Q: What is the target, and where is its binding site?

A: It is a bacterial pyridoxal phosphate homeostasis protein. The site spans helices and their adjoining loops.

Q: The target sequence is: MSQTLVNNNLHEIQTNIAHSKVKIVAVTKYYGLSAILAGYEAGIRDFGESRAVDAIAKLEKLPENVRQNSTFHFIGHLQSNKAEKVVKHFDVIESIDSLKIARAVSKAACELNKREKVLLQVNNAGEEQKSGYSKDVLRAEIQEIISLPGLDARGLMNIAPIDADEAKLAELFKDIREFRDELERSFNITLPELSMGMSNDYKIALREGATIIRIGRKLFK

The starting minibinder is: MEVLMERKIDGKIYKFTKTKVKSDDVPFFINVKIGKEAPLVGWYNIRQKLYNIYVFRKNGKNYLFSGFKTEEELLKALEIALRKLVEEEKKR

Here is the predicted structure of the unmutated complex.
Amino acid sequence: MSQTLVNNNLHEIQTNIAHSKVKIVAVTKYYGLSAILAGYEAGIRDFGESRAVDAIAKLEKLPENVRQNSTFHFIGHLQSNKAEKVVKHFDVIESIDSLKIARAVSKAACELNKREKVLLQVNNAGEEQKSGYSKDVLRAEIQEIISLPGLDARGLMNIAPIDADEAKLAELFKDIREFRDELERSFNITLPELSMGMSNDYKIALREGATIIRIGRKLFK
Amino acid sequence: MEVLMERKIDGKIYKFTKTKVKSDDVPFFINVKIGKEAPLVGWYNIRQKLYNIYVFRKNGKNYLFSGFKTEEELLKALEIALRKLVEEEKKR
Repeated sequence: MSQTLVNNNLHEIQTNIAHSKVKIVAVTKYYGLSAILAGYEAGIRDFGESRAVDAIAKLEKLPENVRQNSTFHFIGHLQSNKAEKVVKHFDVIESIDSLKIARAVSKAACELNKREKVLLQVNNAGEEQKSGYSKDVLRAEIQEIISLPGLDARGLMNIAPIDADEAKLAELFKDIREFRDELERSFNITLPELSMGMSNDYKIALREGATIIRIGRKLFK
Repeated sequence: MEVLMERKIDGKIYKFTKTKVKSDDVPFFINVKIGKEAPLVGWYNIRQKLYNIYVFRKNGKNYLFSGFKTEEELLKALEIALRKLVEEEKKR
């Protein structure tokens, strides 16, 4: 991984963010250990991975100071049989999409004497075959999720459709923000994080209030 | 980890343990442990200024109890909840 490439790409993204208080999560799922190291040297401290076994093998090879000073986000679909390993190695799970997974993560976190920071993944684009809560299911389940001792629920996450135009993207990101606000009012809770926006649409997501953007190709290519 | 007390119920030993927790708003858990399992978890939430109890039941219909103001109240409530859980499990 070229250090100059990563430095220049990060600088461009930071310029486009400008005055936004947004966290950049560097998505490293398609890249080797060298991408994490180059991102770290460039000043990135948040890294995203999607496949538990592959990600954990990569994280275990990191220098101790890099691992200790970085925040690792699990952003892929989480199977319940991987919950213990993911809780052990990841600081944030952005992909909670069922009570079954929420309970498994909470149990694992309690056994490790931690509260796992989580985001609740919402599928608001009507893509039935994709991961994420429908809004109705999350309304029904969120009271139990926020009561789980091992979870620190911090907000919502979505993954926008690959083929949506700018108007549709803005609509979907606004809908996630407004749904977050509804949940806060309805359950008297605070959900400060909106993880939305990727390489091709993060500027739109920022306009709609994203607090976390997940950038892979625009950083590493 | 600090063991606060133990209770022997029907030949099984339950340990009440206080353990520091990596969290922004929860400084510790008070777990009721049997072997490697913790069927009851108590905690203080700094933002709420209250103690809570979560009870894992075998039928998956778990309980949340909230509103305890002191660690002493929490420990008494954990013991009561433990004894009720043990009785429930005897009756199926």

How certain are the answers?

A: All structures and outcomes here are computed predictions, untested by experiment.

Q: Is binding gained or reduced with the binder replacements S to D at position 23 and F to E at position 29?

A: Greatly reduced, in the prediction. Binder S23 rests against target R115, and F29 against C110, N113, K114, R115 and P149. The candidate has no reliable placement; exchanging a ring for a charge may spoil that packing.

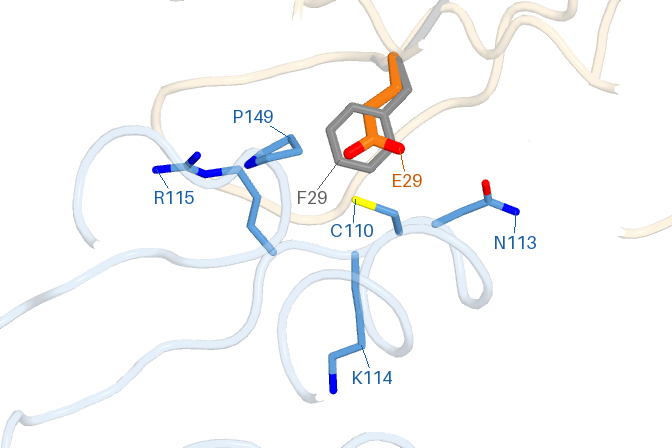
F (gray) to E (orange) at position 29, overlaid on the baseline pose, with target C110, R115 and P149 (blue). Only one of the repeated predictions is pictured each time, with dashes for its possible hydrogen bonds; the description keeps to bonds found in a majority of the models.

Q: Do F to S at position 29 and Y to A at position 54 undermine what the baseline does well?

A: Yes, predicted binding falls sharply. Both rings normally meet target P149, with Y54 also touching L148. Small replacements probably leave gaps, though the new arrangement is uncertain.

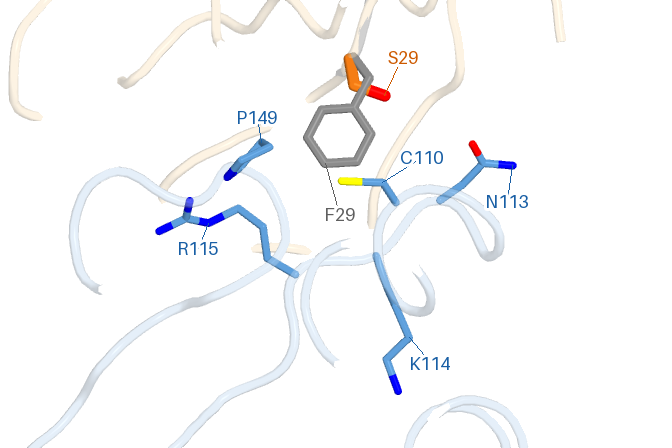
F to S at position 29, overlaid on the baseline pose, with target C110 and P149.

Q: What's the verdict on K to L at position 22 and V to E at position 41?

A: Unfavourable, with much weaker binding expected. No dependable pose emerges. Leucine cannot keep K22's salt bridge to target D91, and glutamate puts charge where V41 meets target C110 and P149.

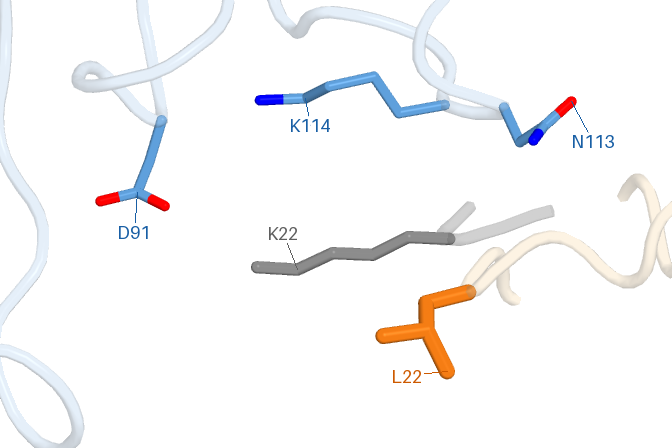
K to L at position 22, overlaid on the baseline pose, with target D91 and N113.

Q: Is binding gained or reduced with S to E at position 23 and F to W at position 29?

A: Heavily reduced, as modelled, and the new contacts are unclear. Tryptophan may be too bulky for F29's place against target C110 and P149, but the replacement beside R115 could also matter.

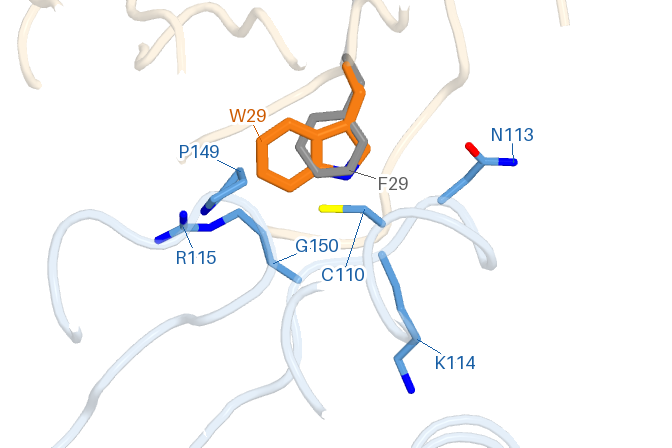
F to W at position 29, overlaid on the baseline pose, with target C110 and P149.

Q: Do F to T at position 29 and W to M at position 43 undermine the baseline?

A: Yes, severely, by prediction. Two rings that cover target P149 disappear together, which may explain why this candidate finds no convincing fit.

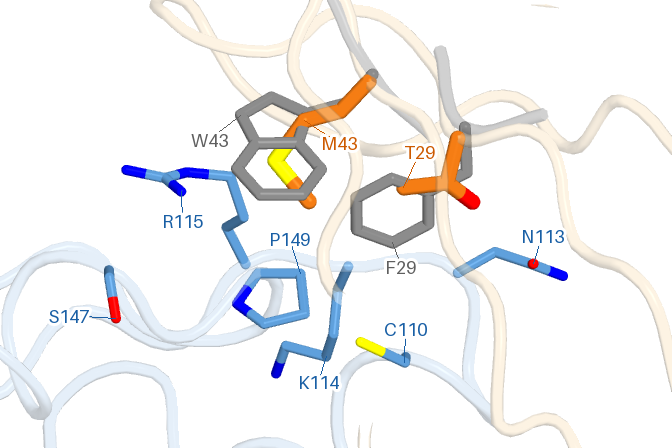
F to T at position 29 and W to M at position 43, overlaid on the baseline pose, with target C110 and P149.

Q: What's the verdict on V to E at position 21 and L to F at position 64?

A: Unfavourable: computed binding is far weaker. Binder V21 lies against target N113 and K114, and L64 against S147. Without a trustworthy new pose, the effects of charge and bulk remain unclear.

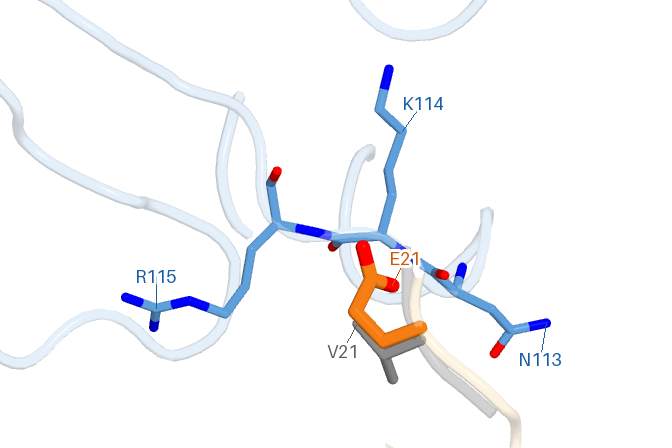
V to E at position 21, overlaid on the baseline pose, with target N113 and K114.

Q: Is binding gained or reduced with K to T at position 22 and W to L at position 43?

A: Reduced, the prediction says, with placement uncertain. The candidate gives up both the charge pairing with target D91 and the broad ring against P149.

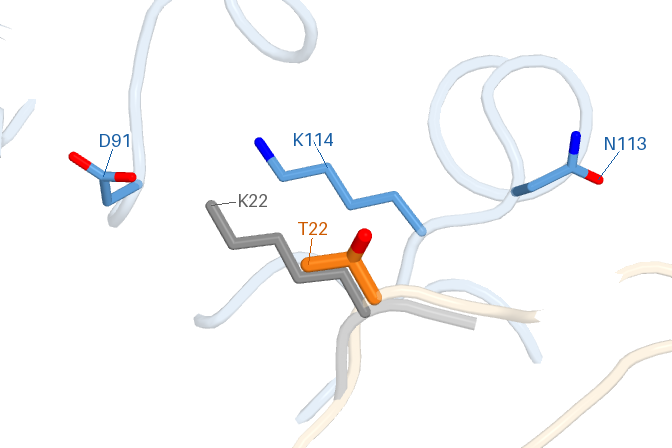
K to T at position 22, with target D91, N113 and K114.

Q: Do K to Q at position 20 and V to S at position 21 undermine the baseline?

A: Yes, expected binding weakens. K20 only grazes target N113, whereas V21 nestles against N113 and K114. Serine may supply too little packing, but the new contacts are unresolved.

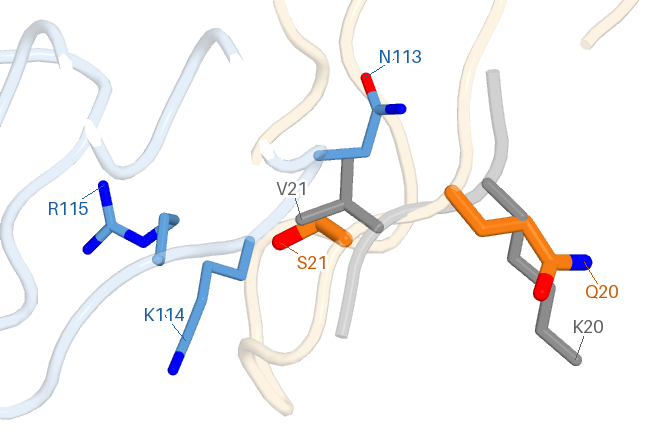
K to Q at position 20 and V to S at position 21, overlaid on the baseline pose, with target N113 and K114.

Q: What's the verdict on T to S at position 19 and K to N at position 22?

A: Favourable: predicted binding improves greatly, making this the baseline. S19 keeps its contact with target N113 and adds a hydrogen bond. Position 22 loses its salt bridge to target D91 and backbone bond to R115. Elsewhere, binder N31 hydrogen-bonds to target C110's backbone, binder K36 pairs with target E84, and binder D24 escapes the like charge of target D152. The interface seems to resettle, so neither replacement takes sole credit.

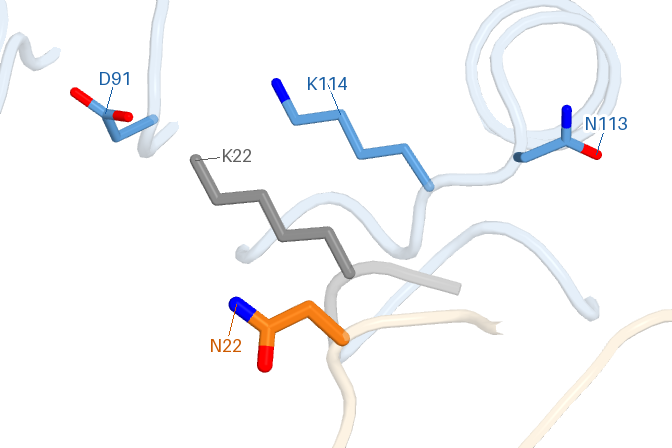
K to N at position 22, with target D91, N113 and K114.

Q: Is binding gained or reduced with V to H at position 21 and G to Y at position 60?

A: Sharply reduced, as computed, with no clear pose. In the baseline, V21 touches target K114 and R115, and G60's backbone hydrogen-bonds to target R103. Rings may crowd these binder loops.

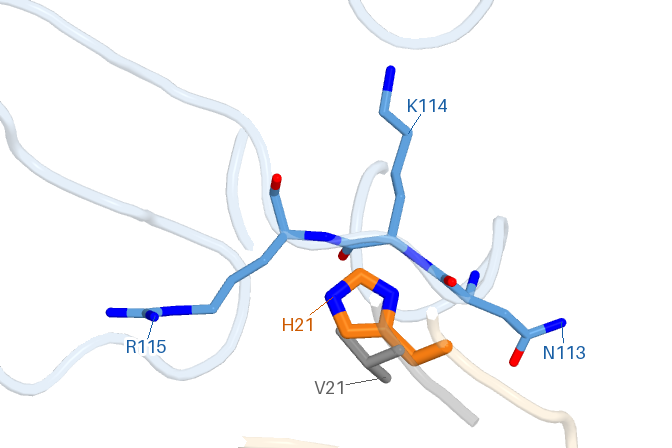
V to H at position 21, with target N113, K114 and R115.

Q: Do E to Y at position 37 and F to G at position 56 undermine the baseline?

A: Yes, modelled binding drops steeply. E37 skims target K107 and E111, and F56 leans on K107; neither replacement holds a steady contact. Glycine removes the ring and may also loosen its strand.

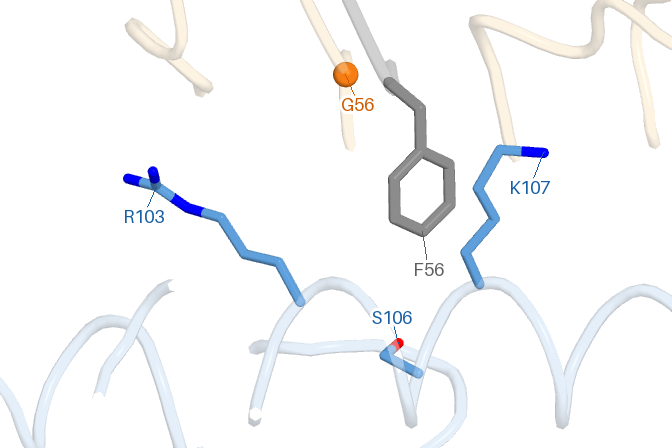
F to G at position 56, with target R103, S106 and K107.

Q: What's the verdict on N to K at position 31 and L to F at position 64?

A: Favourable: expected binding improves, and both enter the baseline. K31 keeps the hydrogen bond to target C110's backbone and adds one to N113, while binder S19 loses its own. F64 presses against target S147, which leucine only brushes. Longer reach plausibly helps at both positions.

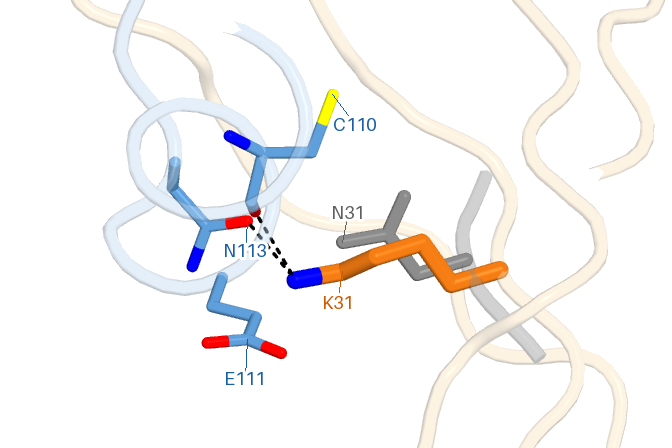
N to K at position 31, with target C110, E111 and N113.

Q: Is binding gained or reduced with F to R at position 29 and F to L at position 64?

A: Greatly reduced, by prediction, leaving no credible placement. Arginine brings charge where F29 meets target C110, N113 and P149, and leucine removes the ring against S147.

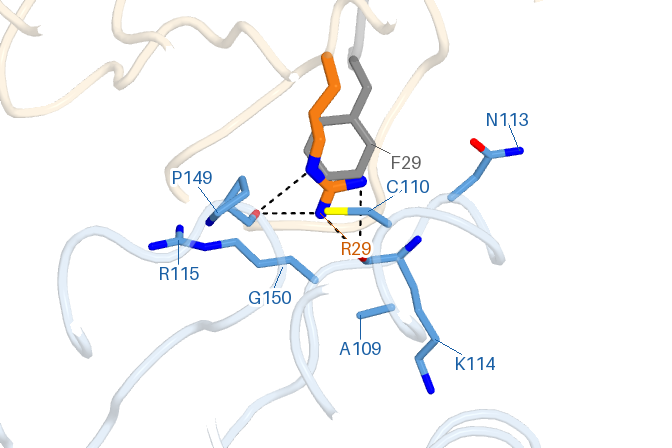
F to R at position 29, with target C110, N113 and P149.

Q: Do K to P at position 20 and P to L at position 39 undermine the baseline?

A: No, they build on it, with far stronger predicted binding, and both are kept. Position 20 still only grazes target N113. Unlike proline, L39 settles against target K107, probably along its hydrocarbon stem. Binder F56 also gains contact with target C110, and S19 with N113.

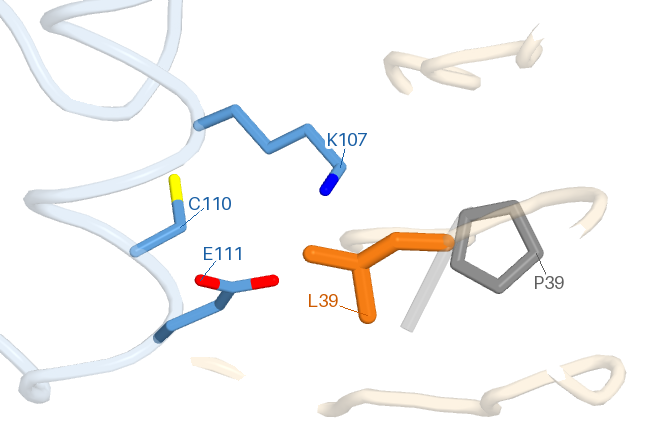
P to L at position 39, with target K107, C110 and E111.

Q: What's the verdict on K to H at position 31 and F to D at position 56?

A: Unfavourable, with far weaker modelled binding. H31 keeps the hydrogen bond to target N113 but merely rests against C110. F56 spans target S106, K107, C110 and P149, whereas aspartate scarcely reaches K107, suggesting that opposite charge cannot substitute for packing here.

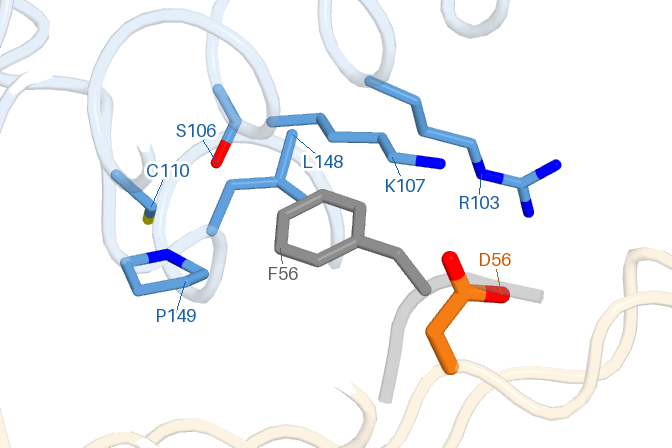
F to D at position 56, with target S106, K107, C110 and P149.

Q: Is binding gained or reduced with L to Y at position 39 and F to A at position 56?

A: Much reduced, the prediction says. Y39 retains contact with target K107, but A56 loses all the ring's steady contacts, which seems the likelier cause.

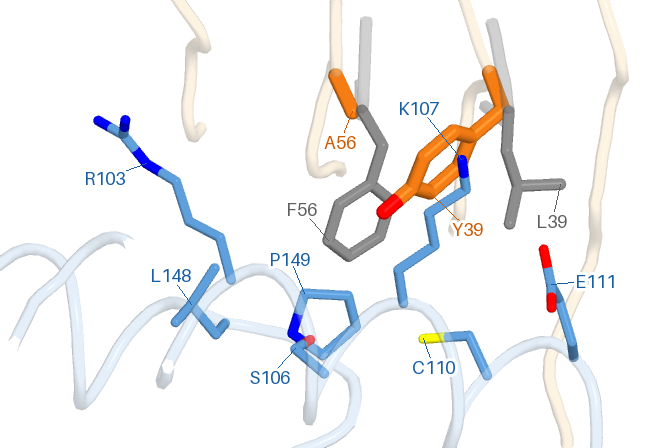
L to Y at position 39 and F to A at position 56, with target K107, C110 and P149.

Q: Do N to E at position 22 and N to F at position 62 undermine the baseline?

A: Yes, computed binding weakens. The asparagines only brush target N113 and R103, respectively. E22 gains a backbone hydrogen bond with target N113, and F62 meets E144, so the contacts don't explain the decline.

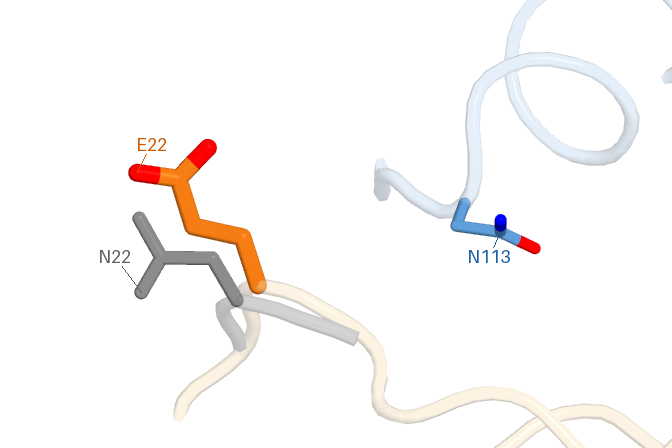
N to E at position 22, with target N113.

Q: What's the verdict on W to K at position 43 and G to Q at position 60?

A: Unfavourable, with weaker binding expected. Like tryptophan, K43 touches target P149, but its charge sits near R115 and may be repelled. Position 60 loses a faint contact with target R103.

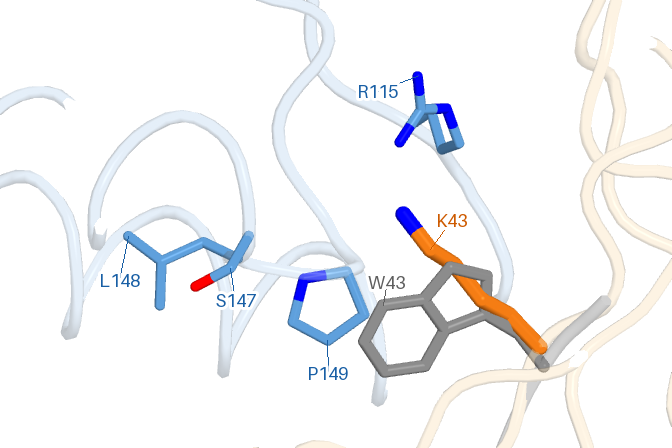
W to K at position 43, with target R115 and P149.

Q: Which candidate is best overall?

A: The one carrying S19, P20, N22, K31, L39 and F64. It has a confidently modelled interface and is predicted to bind far better than the start.

Its sequence is: MEVLMERKIDGKIYKFTKSPVNSDDVPFFIKVKIGKEALLVGWYNIRQKLYNIYVFRKNGKNYFFSGFKTEEELLKALEIALRKLVEEEKKR

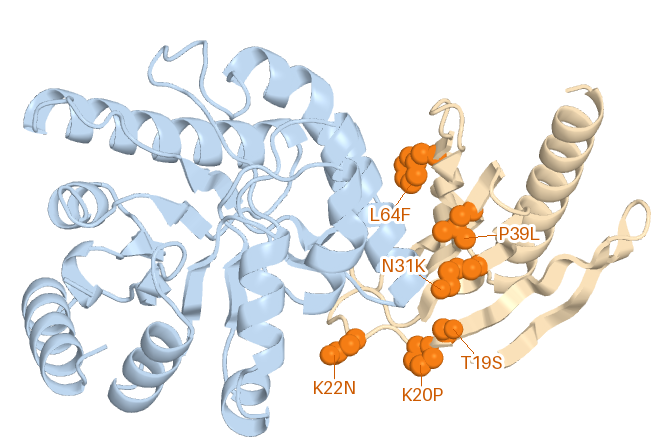
The final complex, with the target pale blue, the binder pale orange and side chains differing from the start as orange spheres.

Q: What does this target want from a binder?

A: The predictions favour a nonpolar sheet face over target C110 and P149, built from binder F29, V41, W43, Y54 and F56, with Y54 also hydrogen-bonding to target E144. Around it, they favour hydrophobic side chains: V21 against target N113 and K114, L39 against K107, and F64 against S147. A long hydrogen-bond donor suits position 31, and small serine fits at 19. The salt bridge from position 22 appears dispensable.

Because the replacements come in pairs, individual roles are inferred. Still, every candidate replacing binder V21, F29, W43 or F56 fares worse, so the predictions argue for keeping those shapes and against putting charges or much smaller side chains in the central patch.